The target is an ImmA/IrrE family metallo-endopeptidase from Lactobacillales.

Target sequence: TFTRTYNALVEICPVPVTVTSIASGANGYYDPTKKEIVLQQHLGEVMTLKVLLHEMTHAMLHPDSQAIFGDDVYSRQEFEAESVAYIVSRHLGLDTSSYSFGYLSSWTKQGEKLEEFTQSLETITKEARTLIEKADHTLSIEKGIQLPQNKFEERLLNAKKKETEVGKSQSNEHK

Starting minibinder sequence: MSILRIIKLQIGKATLYFYVKQEGDEFTVEDIEIYGEVEDDDVDFIEDLFGIMLAFGFKFSPKSIKKLKELKKKFKESLQ

Backbone model:
Amino acid sequence: TFTRTYNALVEICPVPVTVTSIASGANGYYDPTKKEIVLQQHLGEVMTLKVLLHEMTHAMLHPDSQAIFGDDVYSRQEFEAESVAYIVSRHLGLDTSSYSFGYLSSWTKQGEKLEEFTQSLETITKEARTLIEKADHTLSIEKGIQLPQNKFEERLLNAKKKETEVGKSQSNEHK
Amino acid sequence: MSILRIIKLQIGKATLYFYVKQEGDEFTVEDIEIYGEVEDDDVDFIEDLFGIMLAFGFKFSPKSIKKLKELKKKFKESLQ
């Protein structure tokens, strides 16, 4: 459920998380000076989790970043955060149809090299797997869920995850 | 002028090689090789990475698409 998932992510998150009214209208942000995440109130459950995942990725991968909109570094960092949030959201069974990857378009049109893209994929892969492992562990402890004891149970759980996620490839076709 | 590139990714116990042809600003995955043990969780993760590469603008050759479909089919059959 939302509350259980939200609490698990906050537990994993390396910085404090506050939900409040953000005057600018932003959905959330990570503040590299204060080392905190602020989430906009009343976003709805799925959007709140997606924004938290995005911002906590910044806290983990870009904790001291001073990059600003318009920089190649900013665009690459947004690509990394959005990609990690997308992968973990799909793992958690969240609706990912609203993911937009608009930062990818901006980054690629400013001449980013394939080597830099490859480095970002490696970073994304490692971070997403780390977050998934931590989330699964925290969620299993909070519920007292017995982890699979044998290969059959493990395959059954993975099949259920796959069925939840199979229809989400269209989520990359945003407006 | 085309340039051949290789993207190497470690996913769990499996190593993926994407053989990429670059023509200007266009990237095409011409082939994919997978070495090592691919686990059930890795299949879903690999599919998500392909989605991200598609969003980035990569194209996938028919050969690459076939290999992805075969990987997914193999795991569907193993659940029976």

Every structure and binding effect described here is a computed prediction, and none has been measured.

## Variant 1

With isoleucine 11 to lysine, valine 20 to glycine, aspartate 48 to asparagine and alanine 55 to aspartate, does the binder do better, worse or the same?

Prediction: Far worse, with no reliable bound structure. Binder Asp48, on the first helix, normally lies against target Ile87 and forms a salt bridge with target Arg90, which neutral asparagine cannot do. Glycine may also destabilize the binder's second strand, but no single substitution can be blamed. The starting design remains the parent sequence, the best so far and the basis for the next variant.

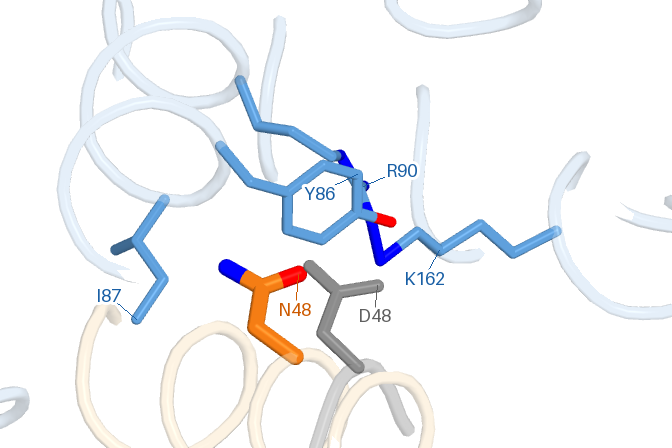
Aspartate 48 to asparagine near target Tyr86, Ile87 and Arg90, with the old side chain gray, the new one orange and target residues blue. In every panel, a dashed line is a polar contact in that particular model; some don't hold up in repeat predictions, and the text doesn't count them.

## Variant 2

Does isoleucine 7 to asparagine strengthen or weaken the complex?

Prediction: It does neither. On the binder's first strand, Ile7 packs against target Phe117 and Thr118, whereas asparagine hydrogen-bonds to Thr118. The binder shifts and picks up contacts with target Phe79, Thr108 and Leu114, which may offset the lost packing. The parent sequence keeps Ile7.

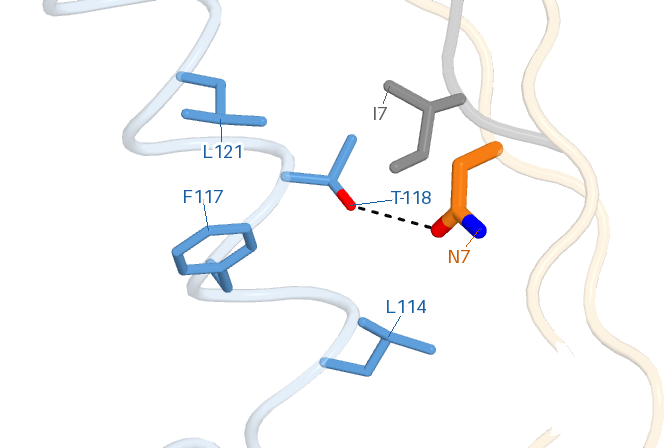
Isoleucine 7 to asparagine beside target Phe117 and Thr118.

## Variant 3

True or false: the phenylalanine 45 to tyrosine variant binds less tightly than the parent sequence.

Prediction: True, it binds less tightly. Phe45, on the binder's first helix, nestles among target Ile87, Thr125, Ala128, Arg129 and Ile132. Tyrosine retains only Ile87 and Ala128, and the binder moves. The added hydroxyl probably fits poorly in this largely nonpolar pocket. Phe45 stays.

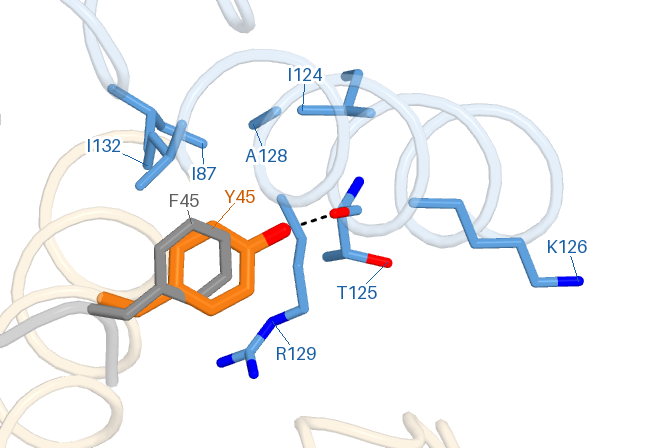
Phenylalanine 45 to tyrosine among target Ile87, Thr125, Ala128, Arg129 and Ile132.

## Variant 4

Is the isoleucine 11 to valine variant better, worse or the same for binding?

Prediction: Better. Valine is a methylene group smaller and, like isoleucine, well suited to a strand. Both only graze target Thr125 and Arg129, so the contacts do not explain the gain. Val11 joins the parent sequence.

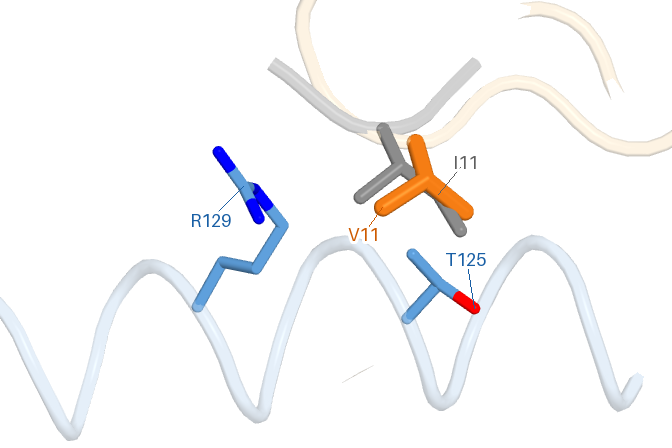
Isoleucine 11 to valine near target Thr125 and Arg129.

## Variant 5

Do leucine 9 to lysine, aspartate 40 to proline, aspartate 48 to leucine and phenylalanine 56 to glutamate together strengthen or weaken the complex?

Prediction: They weaken it greatly, leaving no dependable placement on the target. In the parent sequence, Leu9 rests on target Leu121 and Glu122, and Phe56 on target Leu104, Thr108 and Phe117. Putting charges into these oily contacts is probably costly, as is removing the salt bridge to target Arg90. None is kept.

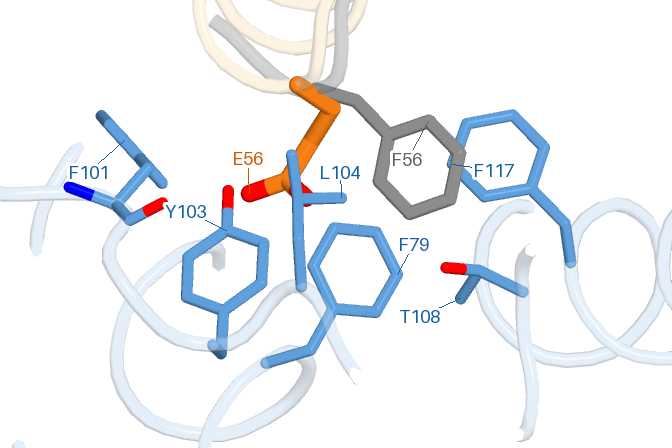
Phenylalanine 56 to glutamate, with the variant laid onto the earlier design's pose, near target Leu104, Thr108 and Phe117.

## Variant 6

True or false: combining phenylalanine 27 to tyrosine, aspartate 48 to histidine, phenylalanine 58 to leucine and phenylalanine 75 to tyrosine loosens binding.

Prediction: True. His48 still lies against target Tyr86 and Arg90 but forms no salt bridge, and the smaller Leu58, in a binder loop, only brushes target Phe117. Binder Tyr27 keeps its contact with target Leu114, while position 75 makes no lasting contact either way. As the binder shifts, its Ile52 leaves target Tyr86 and its Ala55 leaves target Phe101. Several losses may add up, and the parent sequence stands.

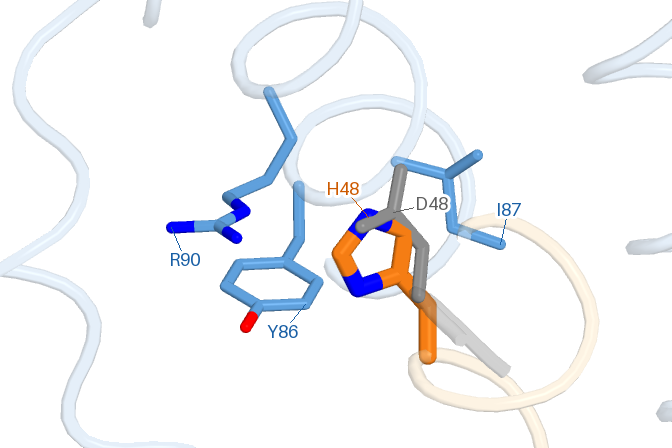
Aspartate 48 to histidine beside target Tyr86, Ile87 and Arg90.

## Variant 7

Is a variant with aspartate 42 to asparagine, aspartate 48 to glutamate, methionine 53 to lysine and leucine 79 to tyrosine better, worse or the same?

Prediction: Far worse, and the complex cannot be modelled with confidence. On the binder's first helix, Asn42 lacks the charge that paired with target Arg129, and Lys53 brings a charge where methionine met target Phe117. These seem likelier causes than Glu48, which stays acidic, though the effects cannot be separated. All are dropped.

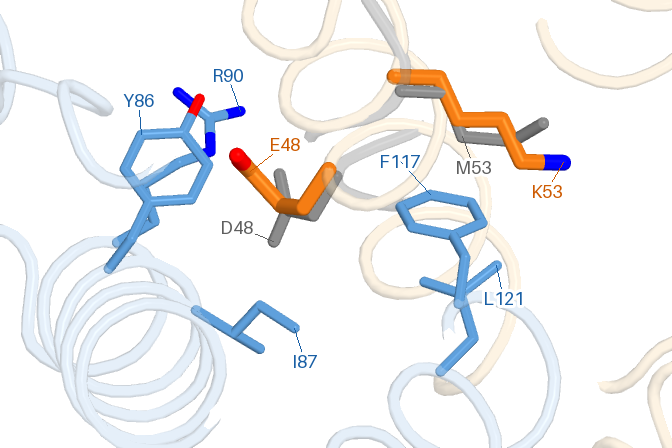
Aspartate 48 to glutamate and methionine 53 to lysine, with the variant laid onto the earlier design's pose, near target Arg90, Phe117 and Leu121.

## Variant 8

Do aspartate 25 to leucine, leucine 49 to arginine, methionine 53 to alanine and phenylalanine 56 to tyrosine strengthen or weaken the complex?

Prediction: They weaken it severely, and no convincing bound arrangement emerges. Binder Met53 and Phe56 both lean on target Phe117, so shortening one and adding a hydroxyl to the other may spoil that patch. Arg49 also introduces charge where leucine lightly touched target Ile87 and Thr125. The parent sequence is unchanged.

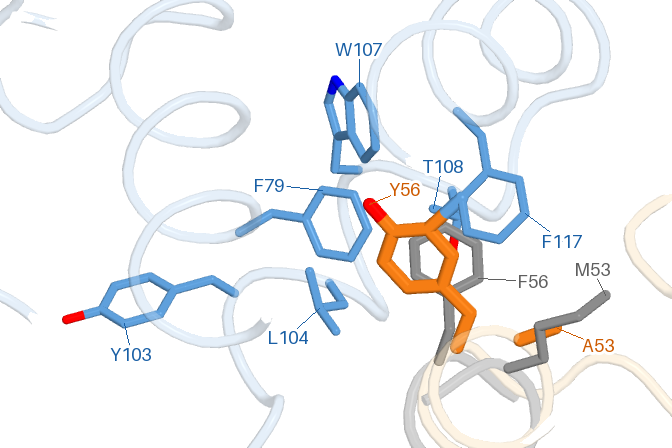
Phenylalanine 56 to tyrosine and methionine 53 to alanine near target Leu104, Trp107 and Phe117.

## Variant 9

True or false: the phenylalanine 45 to isoleucine variant binds less tightly than the parent sequence.

Prediction: False; binding is roughly equal. Isoleucine reaches only target Arg129 and Ile132, but other binder residues may compensate: Val11 settles on target Thr125, Asp48 meets target Ile87, and Gln10 gains a backbone hydrogen bond with target Glu122. The pocket seems to accept a smaller nonpolar group more readily than tyrosine. The substitution is not adopted here.

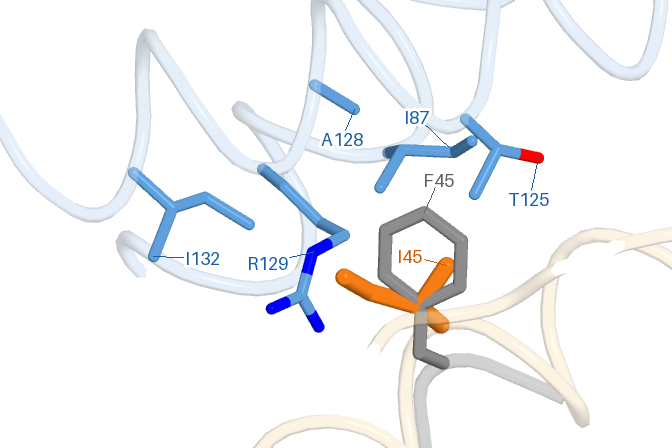
Phenylalanine 45 to isoleucine among target Ile87, Thr125, Arg129 and Ile132.

## Variant 10

Is the valine 29 to isoleucine variant better, worse or the same for binding?

Prediction: About the same. This position on the binder's third strand has no lasting target contact with either side chain. Binder Phe56 picks up target Phe79, without an evident benefit. Val29 stays.

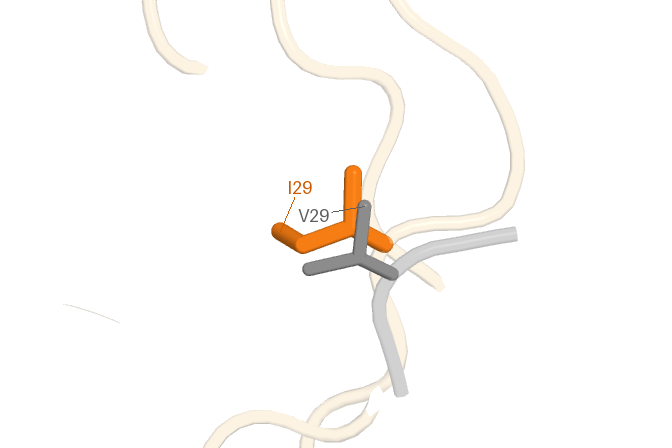
Valine 29 to isoleucine, with no target residue close enough to draw.

## Variant 11

Does glycine 51 to valine strengthen or weaken the complex?

Prediction: It strengthens it. Glycine, on the binder's first helix, offers the target no side chain, while valine packs against the ring of target Tyr86. Binder Glu47 also gains a salt bridge with target Arg90, and binder Phe56 reaches target Phe79. Filling unused space with a nonpolar group is the likely benefit. Val51 enters the parent sequence.

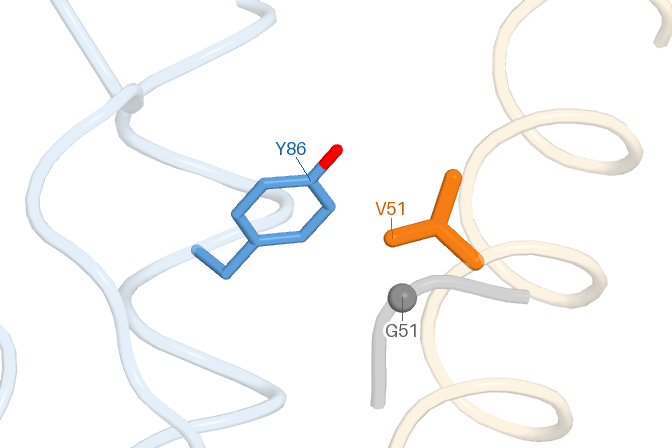
Glycine 51 to valine beside target Tyr86.

## Variant 12

True or false: the tyrosine 35 to glutamate variant binds less tightly than the parent sequence.

Prediction: False; the two are about level. Swapping a ring for a charge is a big chemical change, but neither engages the target from this spot on the binder's third strand. Tyr35 is retained.

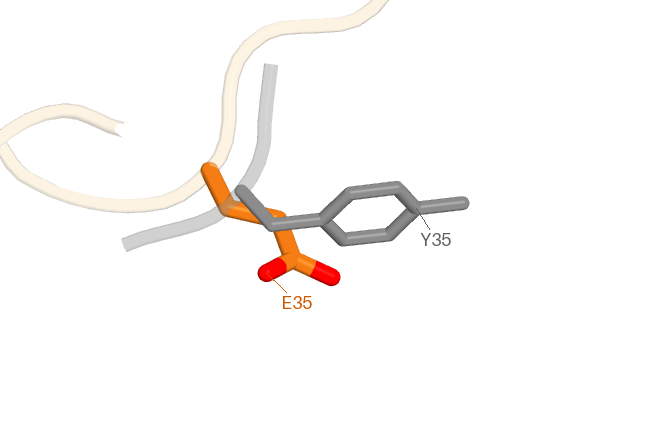
Tyrosine 35 to glutamate, with no target residue near enough to show.

## Variant 13

Is the phenylalanine 27 to tyrosine variant better, worse or the same for binding?

Prediction: Much the same. From the binder's third strand, tyrosine keeps the contact with target Leu114 and adds target Lys113. The hydroxyl appears harmless here, which suggests that the other substitutions drove the predicted loss in variant 6. Phe27 stays.

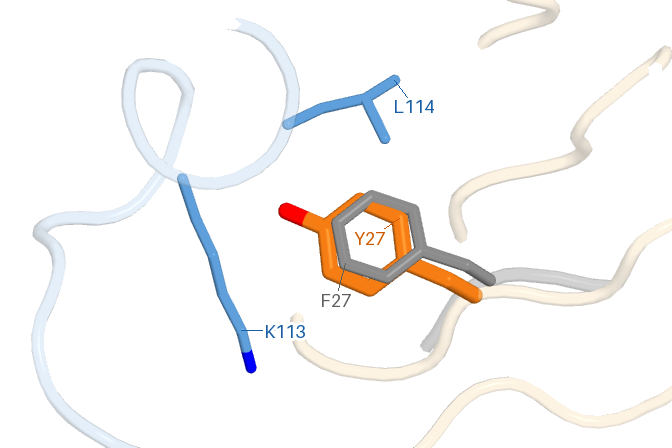
Phenylalanine 27 to tyrosine beside target Lys113 and Leu114.

## Variant 14

Does glycine 12 to proline strengthen or weaken the complex?

Prediction: It weakens it greatly. Proline packs against target Arg129, which glycine only skimmed, but binder Leu9 loses target Leu121 and Glu122, and binder Phe56 loses target Phe79. Glycine permits backbone angles that proline cannot adopt, so stiffening this loop probably disturbs the adjoining strand. Gly12 remains.

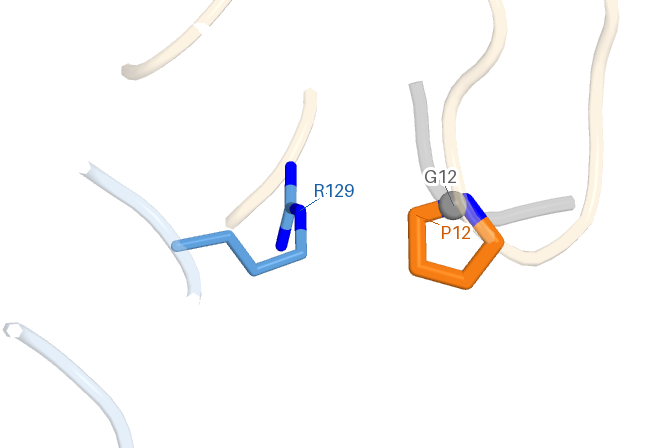
Glycine 12 to proline next to target Arg129.

## Variant 15

True or false: the aspartate 41 to proline variant binds less tightly than the parent sequence.

Prediction: False; binding is about equal. Position 41 lies at the start of the binder's first helix, where proline is often tolerated, and neither residue holds a steady target contact. Binder Asp44 gains a salt bridge and a backbone hydrogen bond with target Arg90, to no clear advantage. Asp41 is kept.

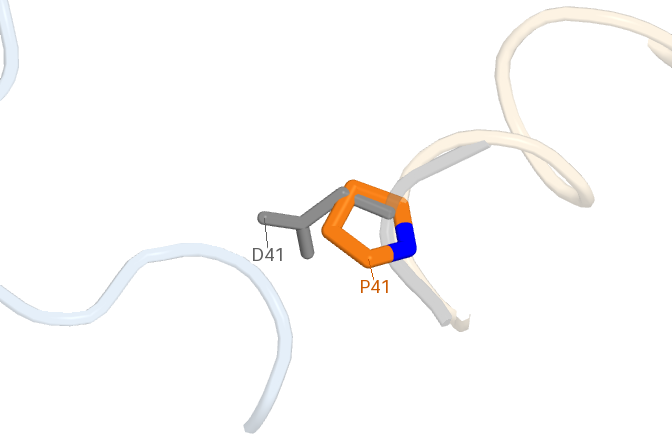
Aspartate 41 to proline, with the old binder laid onto the new pose and no target residue close enough to draw.

## Variant 16

Is a variant with arginine 5 to aspartate, leucine 9 to methionine, glutamate 47 to arginine and leucine 79 to phenylalanine better, worse or the same?

Prediction: Far worse. Binder Glu47 paired with target Arg90, and arginine instead sets one positive charge beside another. That repulsion is a plausible cause, though it is not tested alone. In the rest of the binder, Asp5 still touches target Leu114, Met9 keeps target Leu121 while trading Glu122 for Thr125, and position 79 remains unengaged. Nothing carries forward.

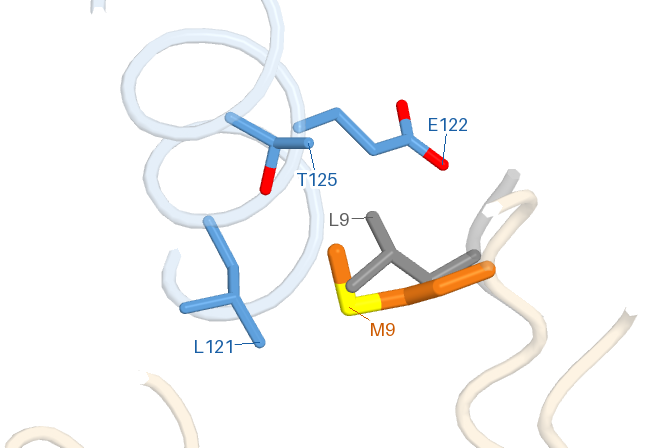
Leucine 9 to methionine near target Leu121, Glu122 and Thr125.

## Variant 17

Do phenylalanine 45 to isoleucine, leucine 54 to alanine, alanine 55 to lysine and phenylalanine 60 to isoleucine strengthen or weaken the complex?

Prediction: They strengthen it. Binder Lys55 preserves the contact with target Phe101, reaches target Ala159 and hydrogen-bonds to the backbone of target Tyr99. Binder Ile60, in a loop, packs on target Leu156, which Ala54 just brushes. Ile45 retains only target Arg129, but the binder shifts and its Glu39 forms a salt bridge with that arginine.

Ile45 alone made little predicted difference earlier, so the gain may come from the other substitutions or from the combination. All four enter the parent sequence.

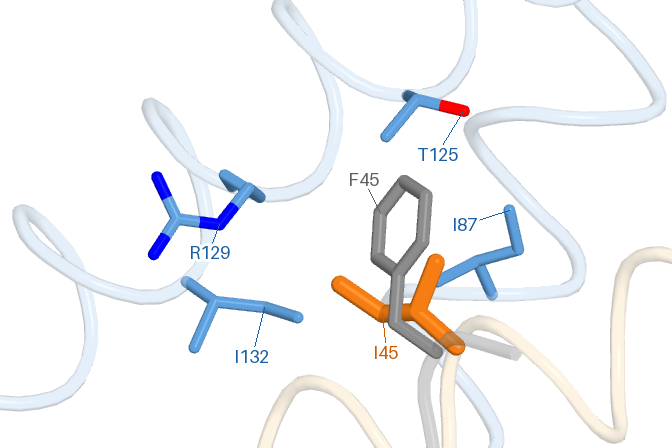
Phenylalanine 45 to isoleucine, with the old binder laid onto the new pose, near target Ile87, Thr125, Arg129 and Ile132.

## Variant 18

True or false: the aspartate 41 to threonine variant binds less tightly than the parent sequence.

Prediction: False; binding barely changes. Binder Asp41 now sits near the like charge of target Asp136. Threonine removes that pairing and packs against target Ile132, so the repulsion was perhaps minor. Asp41 stays.

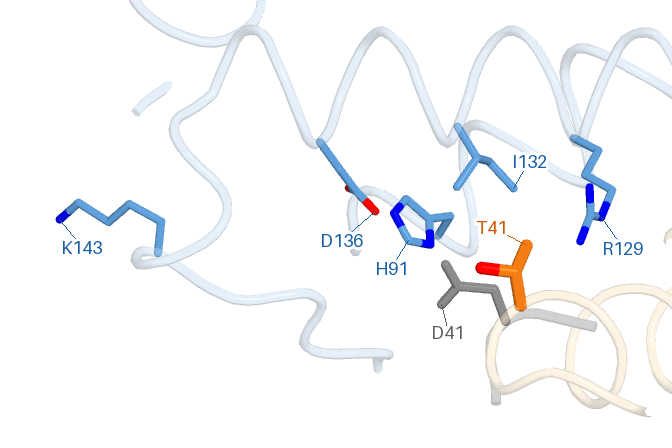
Aspartate 41 to threonine near target Ile132 and Asp136.

## What the predictions favor

The best design overall is variant 17, which differs from the start by Val11, Ile45, Val51, Ala54, Lys55 and Ile60. It is predicted to bind far better than the starting design, with a confidently modelled interface.

Final sequence: MSILRIIKLQVGKATLYFYVKQEGDEFTVEDIEIYGEVEDDDVDIIEDLFVIMAKFGFKISPKSIKKLKELKKKFKESLQ

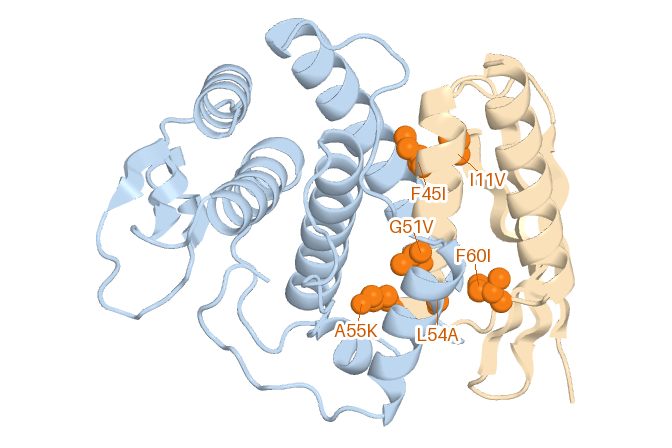
The whole final complex, with the target pale blue, the binder pale orange and side chains that differ from the start as orange spheres.

The predictions favor a broad nonpolar face. Binder Ile52, Met53, Phe56 and Phe58 cover a target surface that includes Phe79, Ile87, Leu104, Trp107, Phe117 and Leu121. Binder Ile7, Leu9 and Phe27 extend that coverage along the target helix bearing Leu114 to Glu122, although position 7 also accepts asparagine.

Beside this face, they favor acidic side chains: binder Asp44, Glu47 and Asp48 for target Arg90, the latter two also for Arg155, and binder Glu39 and Asp42 for target Arg129. The case for these charges rests on modelled contacts and combined substitutions.

Single substitutions support valine at binder position 51, against target Tyr86, and valine at 11. Position 45 takes phenylalanine or isoleucine. Lys55 and Ile60, supported only as part of a group, reach the backbone of target Tyr99 and the side chain of Leu156, respectively.

The clearest things to avoid are tyrosine at binder position 45 and proline at 12. Charges within the nonpolar face and a positive residue opposite target Arg90 also look unfavorable, while the substitutions tried at binder positions 29, 35 and 41 make little predicted difference.